Mutating an antibody Fv against the HPr domain of DhaM

The target is the HPr domain of DhaM, the phosphoryl donor subunit of PEP-dependent dihydroxyacetone kinase from Pantoea ananatis.

Target sequence: ARSVTVTIRNHHGLHVRPASRLVAALAGMNADLVLEKQGQCVKPDSLNQIALLQVRCHDAVTLSASGPDAERALAAFESLAAEDFGEH

Starting Fv, numbered sequentially along each chain: VH: QVQLQESGPGLVKPSETLSLTCTVSGFSIDDYDWHWVRQAPGKGLEWLGVIEFEGYKNYNTPFTSRLTISVDTSKNQFSLKLSSVTAADTAVYYCAREKRHRFDHWGQGTLVTVSS VL: EIVLTQSPDFQSVTPKEKVTITCRASQSVLILLHWYQQKPDQSPKLLIKHATKLESGIPSRFSGSGSGTDFTLTINSLEAEDAATYYCQQSKSLPWTFGQGTKLEIK

In silico complex, binder last:
Amino acid sequence: ARSVTVTIRNHHGLHVRPASRLVAALAGMNADLVLEKQGQCVKPDSLNQIALLQVRCHDAVTLSASGPDAERALAAFESLAAEDFGEH
Amino acid sequence: QVQLQESGPGLVKPSETLSLTCTVSGFSIDDYDWHWVRQAPGKGLEWLGVIEFEGYKNYNTPFTSRLTISVDTSKNQFSLKLSSVTAADTAVYYCAREKRHRFDHWGQGTLVTVSS
Amino acid sequence: EIVLTQSPDFQSVTPKEKVTITCRASQSVLILLHWYQQKPDQSPKLLIKHATKLESGIPSRFSGSGSGTDFTLTINSLEAEDAATYYCQQSKSLPWTFGQGTKLEIK
Repeated sequence: ARSVTVTIRNHHGLHVRPASRLVAALAGMNADLVLEKQGQCVKPDSLNQIALLQVRCHDAVTLSASGPDAERALAAFESLAAEDFGEH
Repeated sequence: QVQLQESGPGLVKPSETLSLTCTVSGFSIDDYDWHWVRQAPGKGLEWLGVIEFEGYKNYNTPFTSRLTISVDTSKNQFSLKLSSVTAADTAVYYCAREKRHRFDHWGQGTLVTVSS
Repeated sequence: EIVLTQSPDFQSVTPKEKVTITCRASQSVLILLHWYQQKPDQSPKLLIKHATKLESGIPSRFSGSGSGTDFTLTINSLEAEDAATYYCQQSKSLPWTFGQGTKLEIK
């Protein structure tokens, strides 16, 4: 498994909009995905799952991926985070 | 059209406080994160700090005890105060707008000289 | 703190030549690496964002490549107006940092 860690700079964290964009960006990929903050892990396949992490501004989050689409999933996550999940 | 403009005294005496204002036009200051960057004569760029929308601030380590960045939303301005200045603080000071992790607009810069 | 080391510090170049400037990060910055151009007595200007994306209004002779720790800015046919100092900057973690700069001069 490979992983990428980013720091969230969205002022309200991974709230509904950025979380929805993350779910959409990762949807349909042939990969086993785990999103983690400070040891707590979820599958990033729904808003409710991402909400369990309570990601706030300046939190570090890690996406881990394995399977055929792992590199594509990690690249999508990295690119989306670099654009603050489409906010401001 | 000019969208960021630094202003303030160009000469400051040692041990006093350097005070600068960046006036923002064309954008609401509440919509972005705002940074100060400086450049000593003949030297490279040095990041000083940021003020974010909700008031979060972060200052580069050497400046944490001397630097204050603040916002006046009614005037659409943000400012820098650097206390206890020395000749090493002589530099051109830039304000900059952050958009998605990079500086897409810069002020013209203002030279501040620290001298007796 | 992430240190960015540029190479070379200085280069004397001939118009129409290809110029390559490198930036090495002390730890991974993913794609959160940006390039700025600064002409004498002017403010820096954003050229390349997120390692490879050309900023609007920047000539296509500029390009960027790399990810992680090793990044390159390329000018594919240098023009006289490209004489400037170039800086890389990382936004992966605070404090944000700049490379020391690469000065290009025309022979």

All structures and effects described here are predicted by computation at the binding interface, not measured.

1. The first mutant combines heavy K99Y/H101W with light W96Y. Relative to the starting Fv, which serves as the template, the predicted effect is strongly negative. In the template, heavy His101 hydrogen-bonds to target Asp84 and, like light Trp96, rests against target Arg9, while heavy Lys99 only grazes target His88. The mutant cannot be placed reliably on the target, and no single mutation can be blamed.

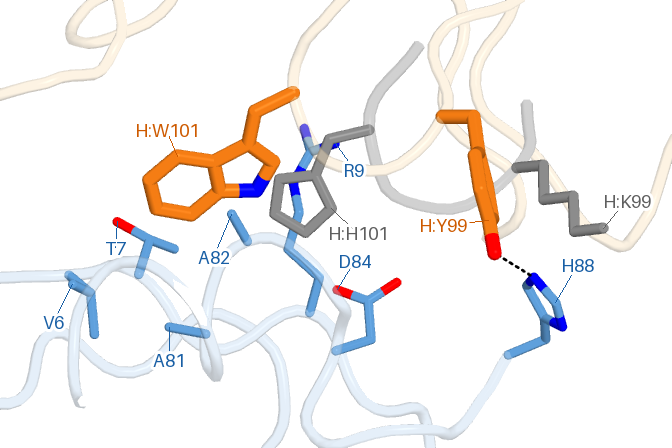
Heavy H101W and K99Y with target Arg9, Asp84, His88 and nearby residues; old side chains are gray, new ones orange and target residues blue. Throughout, dashed lines are the polar contacts of just the one model drawn; the text counts only contacts that most of the models share.

2. Heavy H35D has a large negative predicted effect. Heavy His35 makes no consistent contact with the target, and the mutant has no dependable binding position, so contacts do not explain the loss. The histidine may support the surrounding loops.

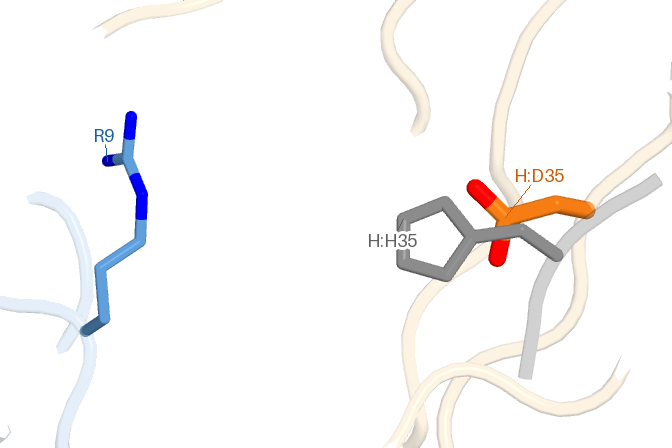
Heavy H35D with target Arg9.

3. For light H50R, the predicted effect is sharply negative. Light His50 lies against the helical target residues Ala82 and Glu83, hydrogen-bonding to the alanine's backbone and to the glutamate. Arginine might seem a natural partner for glutamate, yet no reliable complex emerges. Perhaps the longer side chain cannot fit where the compact ring does.

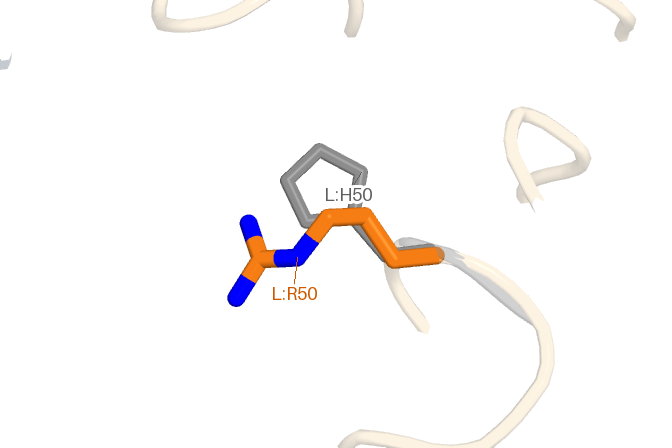
Light H50R, with the template superimposed on the mutant's pose.

4. Heavy H101R gives a strongly positive predicted effect and joins the template. Where the CDR-H3 histidine hydrogen-bonds to target Asp84, arginine forms a salt bridge. It still packs against target Arg9, adds packing on target Ala82, and hydrogen-bonds to the target backbone at Thr7 and Ala81. Its reach and many hydrogen-bond donors probably let it tie together a strand, a helix and a loop.

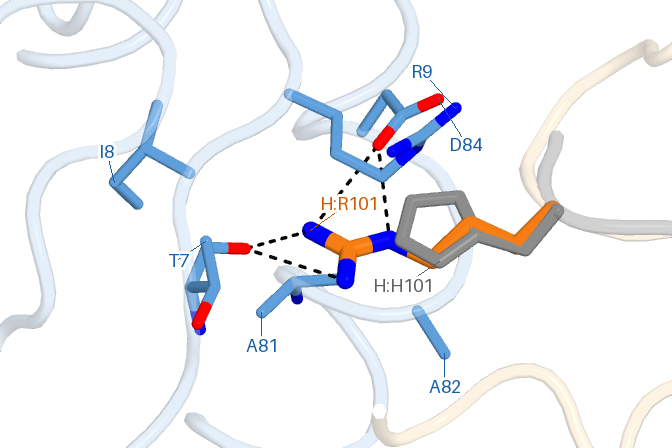
Heavy H101R with target Thr7, Ile8, Arg9, Ala81, Ala82 and Asp84.

5. With heavy K99L, the predicted effect is neutral, and the template keeps lysine. Leucine turns a glancing contact with target His88 into closer packing. However, heavy Glu98 now sits near target Asp84 and heavy Arg101 near target Arg9, and these like charges may offset the gain.

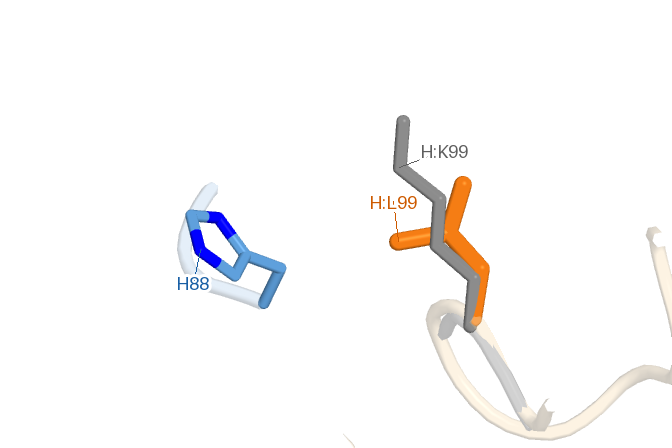
Heavy K99L with target His88.

6. Light I31R makes little predicted difference and is not retained. Light Ile31 packs against target Ala82, whereas arginine merely brushes target Glu78 and Ser79. An opposite charge is nearby, but no salt bridge forms.

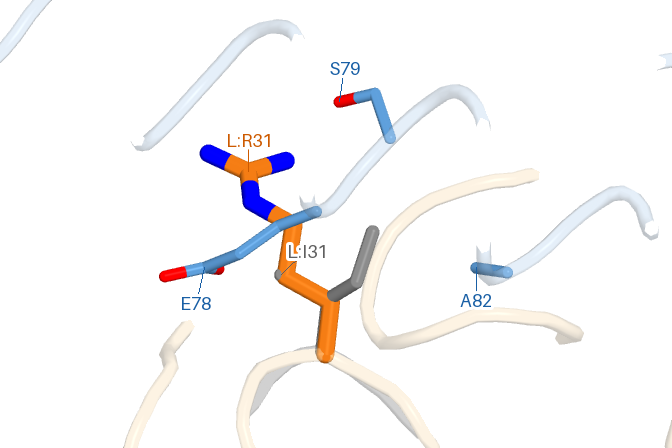
Light I31R with target Glu78, Ser79 and Ala82.

7. The mutant light L30S/L32F/K92Q has a slightly positive predicted effect and becomes the template. Light Ser30 exchanges leucine's packing on target Val4 and Glu78 for a hydrogen bond to Glu78. Light Phe32 covers target Val6 and Ala81 as well as the Ala82 that leucine reaches. Light Gln92, replacing a lysine that scarcely meets target Thr5, hydrogen-bonds to that residue's backbone and uses its own backbone to bond to target Thr7. Meanwhile, heavy Asp33 loses its bond to target His11, and heavy Arg100 leaves target Gly86. This mutant alone cannot show which mutation helps.

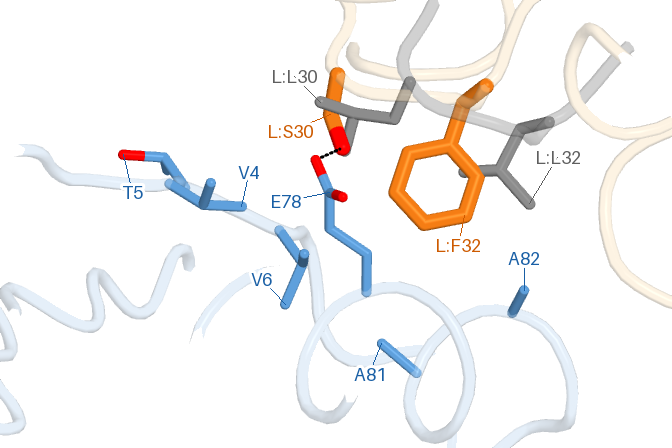
Light L30S and L32F with target Val4, Thr5, Val6, Glu78, Ala81 and Ala82.

8. The predicted effect of heavy D33W is negative. Tryptophan packs against target Cys57 and His58 but gives up aspartate's salt bridge to target Arg9. Heavy Glu52 also loses its bonds to target Arg9 and His58, bonding to target His11 instead. The added bulk apparently does not repay the disrupted charge pairing.

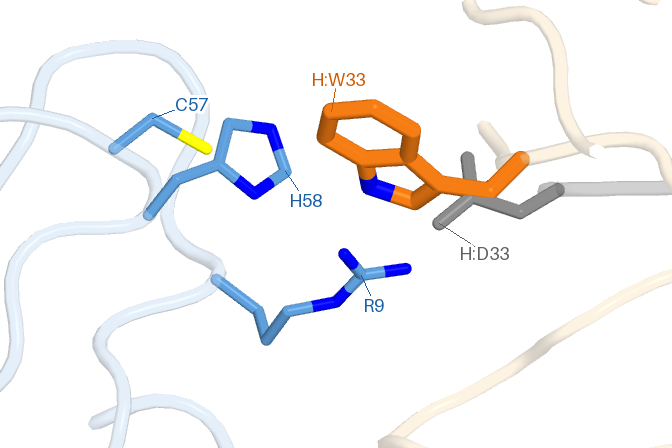
Heavy D33W with target Arg9, Cys57 and His58.

9. Heavy R100H is predicted to be about neutral, so arginine stays. Histidine replaces the salt bridge to target Glu83 with a hydrogen bond and loses a bond to target His88. It keeps the bond to the backbone of target Glu87 and adds packing on target Asp84, which may compensate.

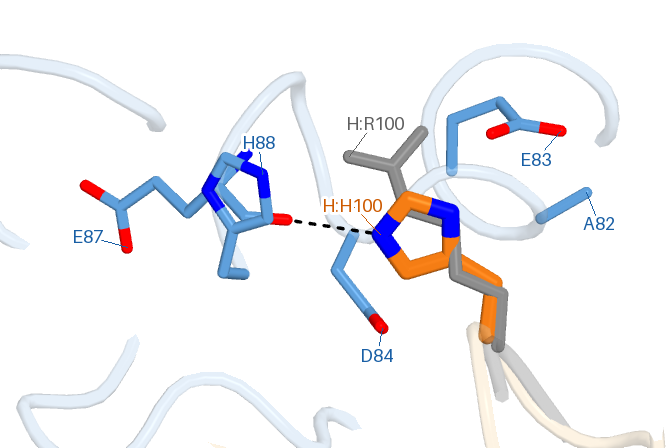
Heavy R100H with target Ala82, Glu83, Asp84, Glu87 and His88.

10. Heavy E52S produces a large negative predicted effect. Glutamate forms a salt bridge with target Arg9 and a hydrogen bond with target His58, while the short, uncharged serine only skims target His11. Heavy Arg100 and Arg101 lose contacts too. As in mutant 8, removing an acidic partner of target Arg9 seems to unsettle neighboring interactions.

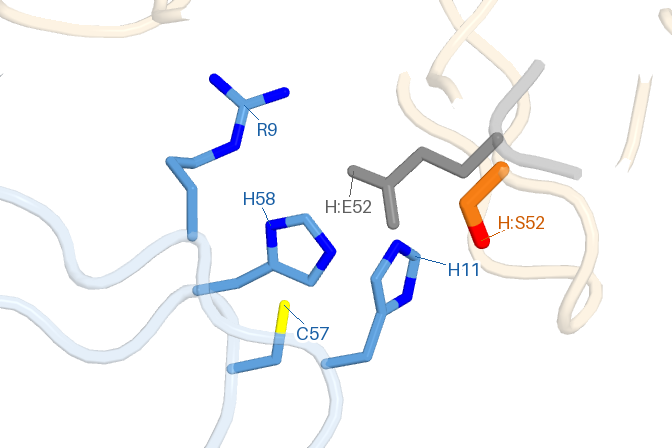
Heavy E52S with target Arg9, His11, Cys57 and His58.

11. For light L94Y, the predicted effect is positive, and the mutation is carried forward. Light Leu94, in CDR-L3, has no lasting contact with the target, but tyrosine hydrogen-bonds to target Arg9. The longer, hydroxyl-tipped side chain appears to give that arginine another partner without displacing the existing ones.

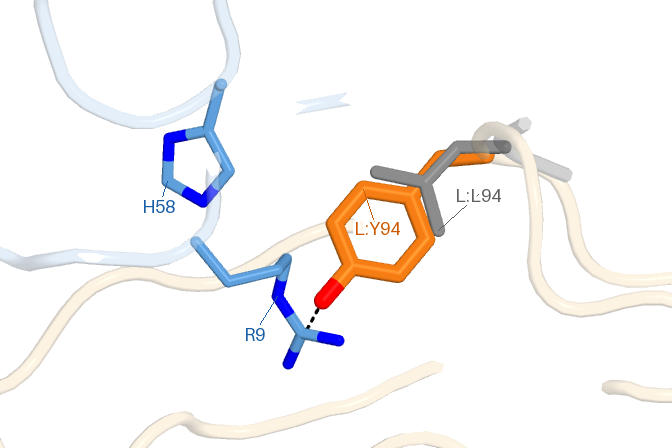
Light L94Y with target Arg9 and His58.

12. Combining heavy D33N with light I31R/F32K has a strongly negative predicted effect, and no trustworthy complex is obtained. The mutations remove heavy Asp33's charge beside target Arg9 and put positive charges where light Ile31 packs on target Glu78 and light Phe32 covers target Val6, Ala81 and Ala82. Light I31R is neutral on an earlier template, which casts suspicion on the other two, but their shares are unknown.

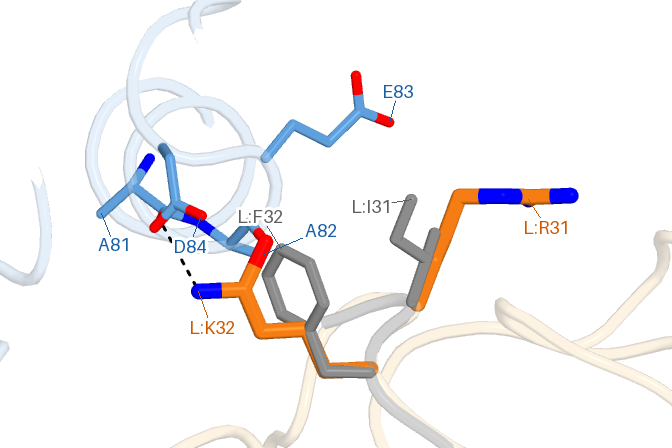
Light F32K and I31R with target Ala81, Ala82, Glu83 and Asp84, the template superimposed on the mutant's pose.

13. Heavy F53E/E54D together with light S30L gives a steeply negative predicted effect. Heavy residue 53 shifts from packing on target His88 to packing and hydrogen bonding with target His11, which the shortened heavy Asp54 now hardly reaches. Light Leu30 packs against target Val4 and Glu78 in place of serine's hydrogen bond. These changes arrive together, so the mutant does not single out a cause.

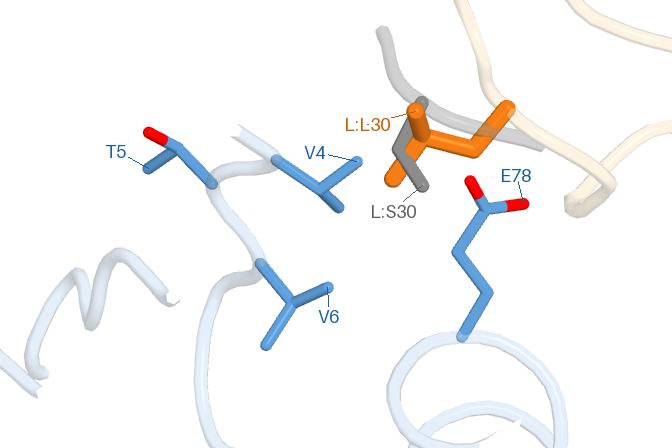
Light S30L in the combined mutant, with target Val4, Thr5, Val6 and Glu78.

14. Light S30L alone has a strongly negative predicted effect. Leucine again trades the hydrogen bond to target Glu78 for packing, and again the backbone bond from light Gln92 to target Thr7 disappears. A small polar residue may let the light chain settle against the target strand. This mutation could account for the loss in mutant 13, leaving the effect of heavy F53E/E54D unresolved.

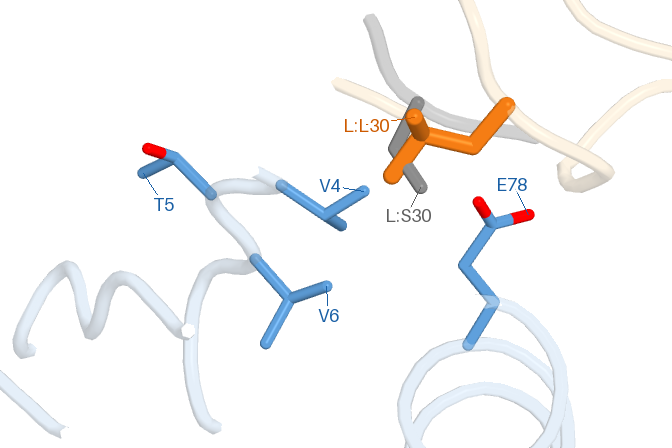
Light S30L with target Val4, Thr5, Val6 and Glu78.

15. With light F32L, the predicted effect is negative. Leucine retains target Ala82 but falls short of target Val6 and Ala81, and heavy Arg100 loses its bonds to the target backbone at Glu83 and Glu87. The broad aromatic ring seems better suited to this nonpolar patch between strand and helix.

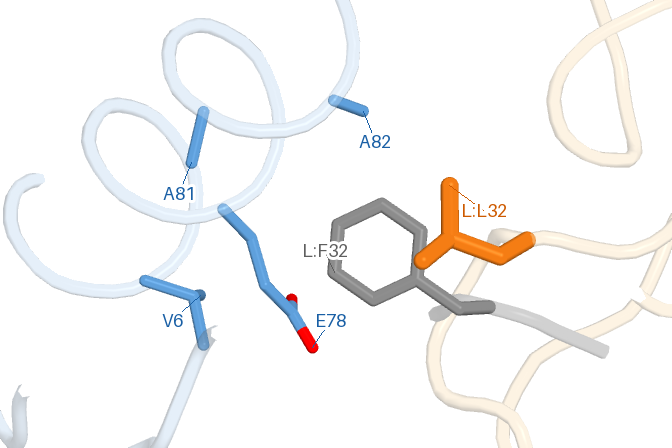
Light F32L with target Val6, Glu78, Ala81 and Ala82.

16. Heavy F53L leaves the prediction essentially unchanged and is not adopted. Phenylalanine rests on target His88, whereas leucine finds no steady contact. Heavy Arg100 gains a hydrogen bond to that histidine while losing its salt bridge to target Glu83. The ring's contribution is probably small or easily replaced.

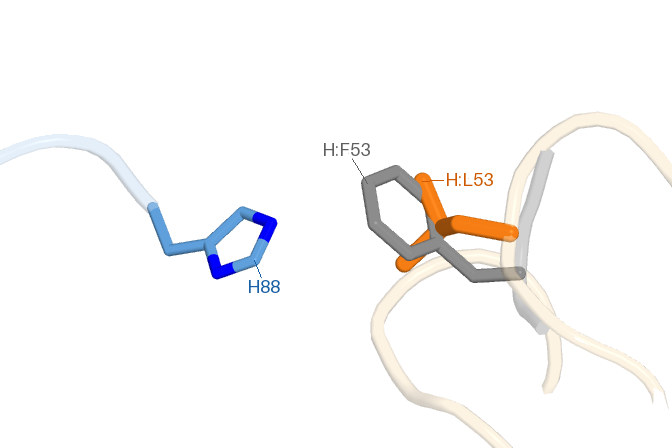
Heavy F53L with target His88.

17. The predicted effect of light Q92K is strongly negative. Lysine preserves the hydrogen bond to the backbone of target Thr5, but the bond from its own backbone to target Thr7 is lost, as is light Phe32's packing on target Ala81. Glutamine may therefore matter for how it positions CDR-L3 along the target strand.

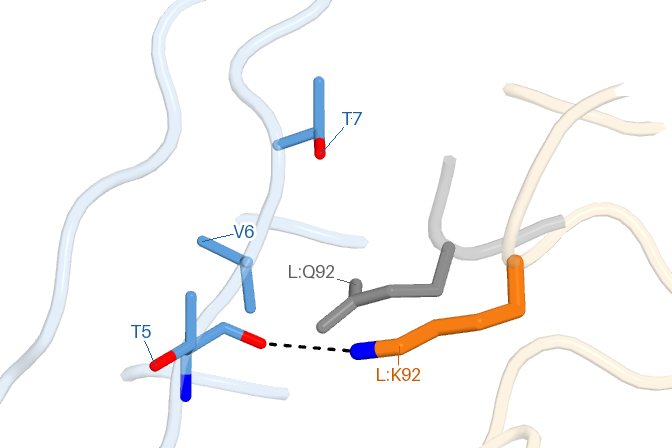
Light Q92K with target Thr5, Val6 and Thr7.

The best design overall is mutant 11, which carries heavy H101R and light L30S/L32F/K92Q/L94Y. Relative to the starting Fv, the combined predicted effect is strongly positive, and the interface is modelled with confidence.

Final Fv: VH: QVQLQESGPGLVKPSETLSLTCTVSGFSIDDYDWHWVRQAPGKGLEWLGVIEFEGYKNYNTPFTSRLTISVDTSKNQFSLKLSSVTAADTAVYYCAREKRRRFDHWGQGTLVTVSS VL: EIVLTQSPDFQSVTPKEKVTITCRASQSVSIFLHWYQQKPDQSPKLLIKHATKLESGIPSRFSGSGSGTDFTLTINSLEAEDAATYYCQQSQSYPWTFGQGTKLEIK

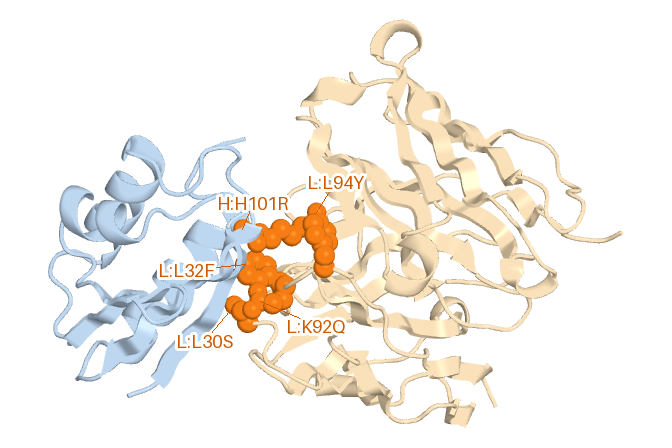
The whole final complex, with the target pale blue, the binder pale orange and side chains that differ from the start as orange spheres.

The predictions favor a binder that surrounds target Arg9 with acidic and polar partners: salt bridges from heavy Asp33, Glu52 and Glu98, and a hydrogen bond from light Tyr94. At heavy 101 they favor arginine, which pairs with target Asp84 and reaches the backbone of target Thr7 and Ala81. On the light chain they prefer a small hydrogen-bonding serine at 30 for target Glu78, an aromatic ring at 32 for target Val6, Ala81 and Ala82, and glutamine at 92 along the target strand at Thr5 and Thr7. Although these three give only a slight gain when introduced together, reverting any one in the final design has a negative predicted effect.

Heavy 53, 99 and 100 and light 31 tolerate the single mutations tried, without benefit. The predictions disfavor removing the acids at heavy 33 or 52, restoring leucine at light 30 or 32 or lysine at light 92, and introducing heavy H35D or light H50R. Extra nonpolar packing fares poorly where it costs the polar contacts to target Arg9 or Glu78.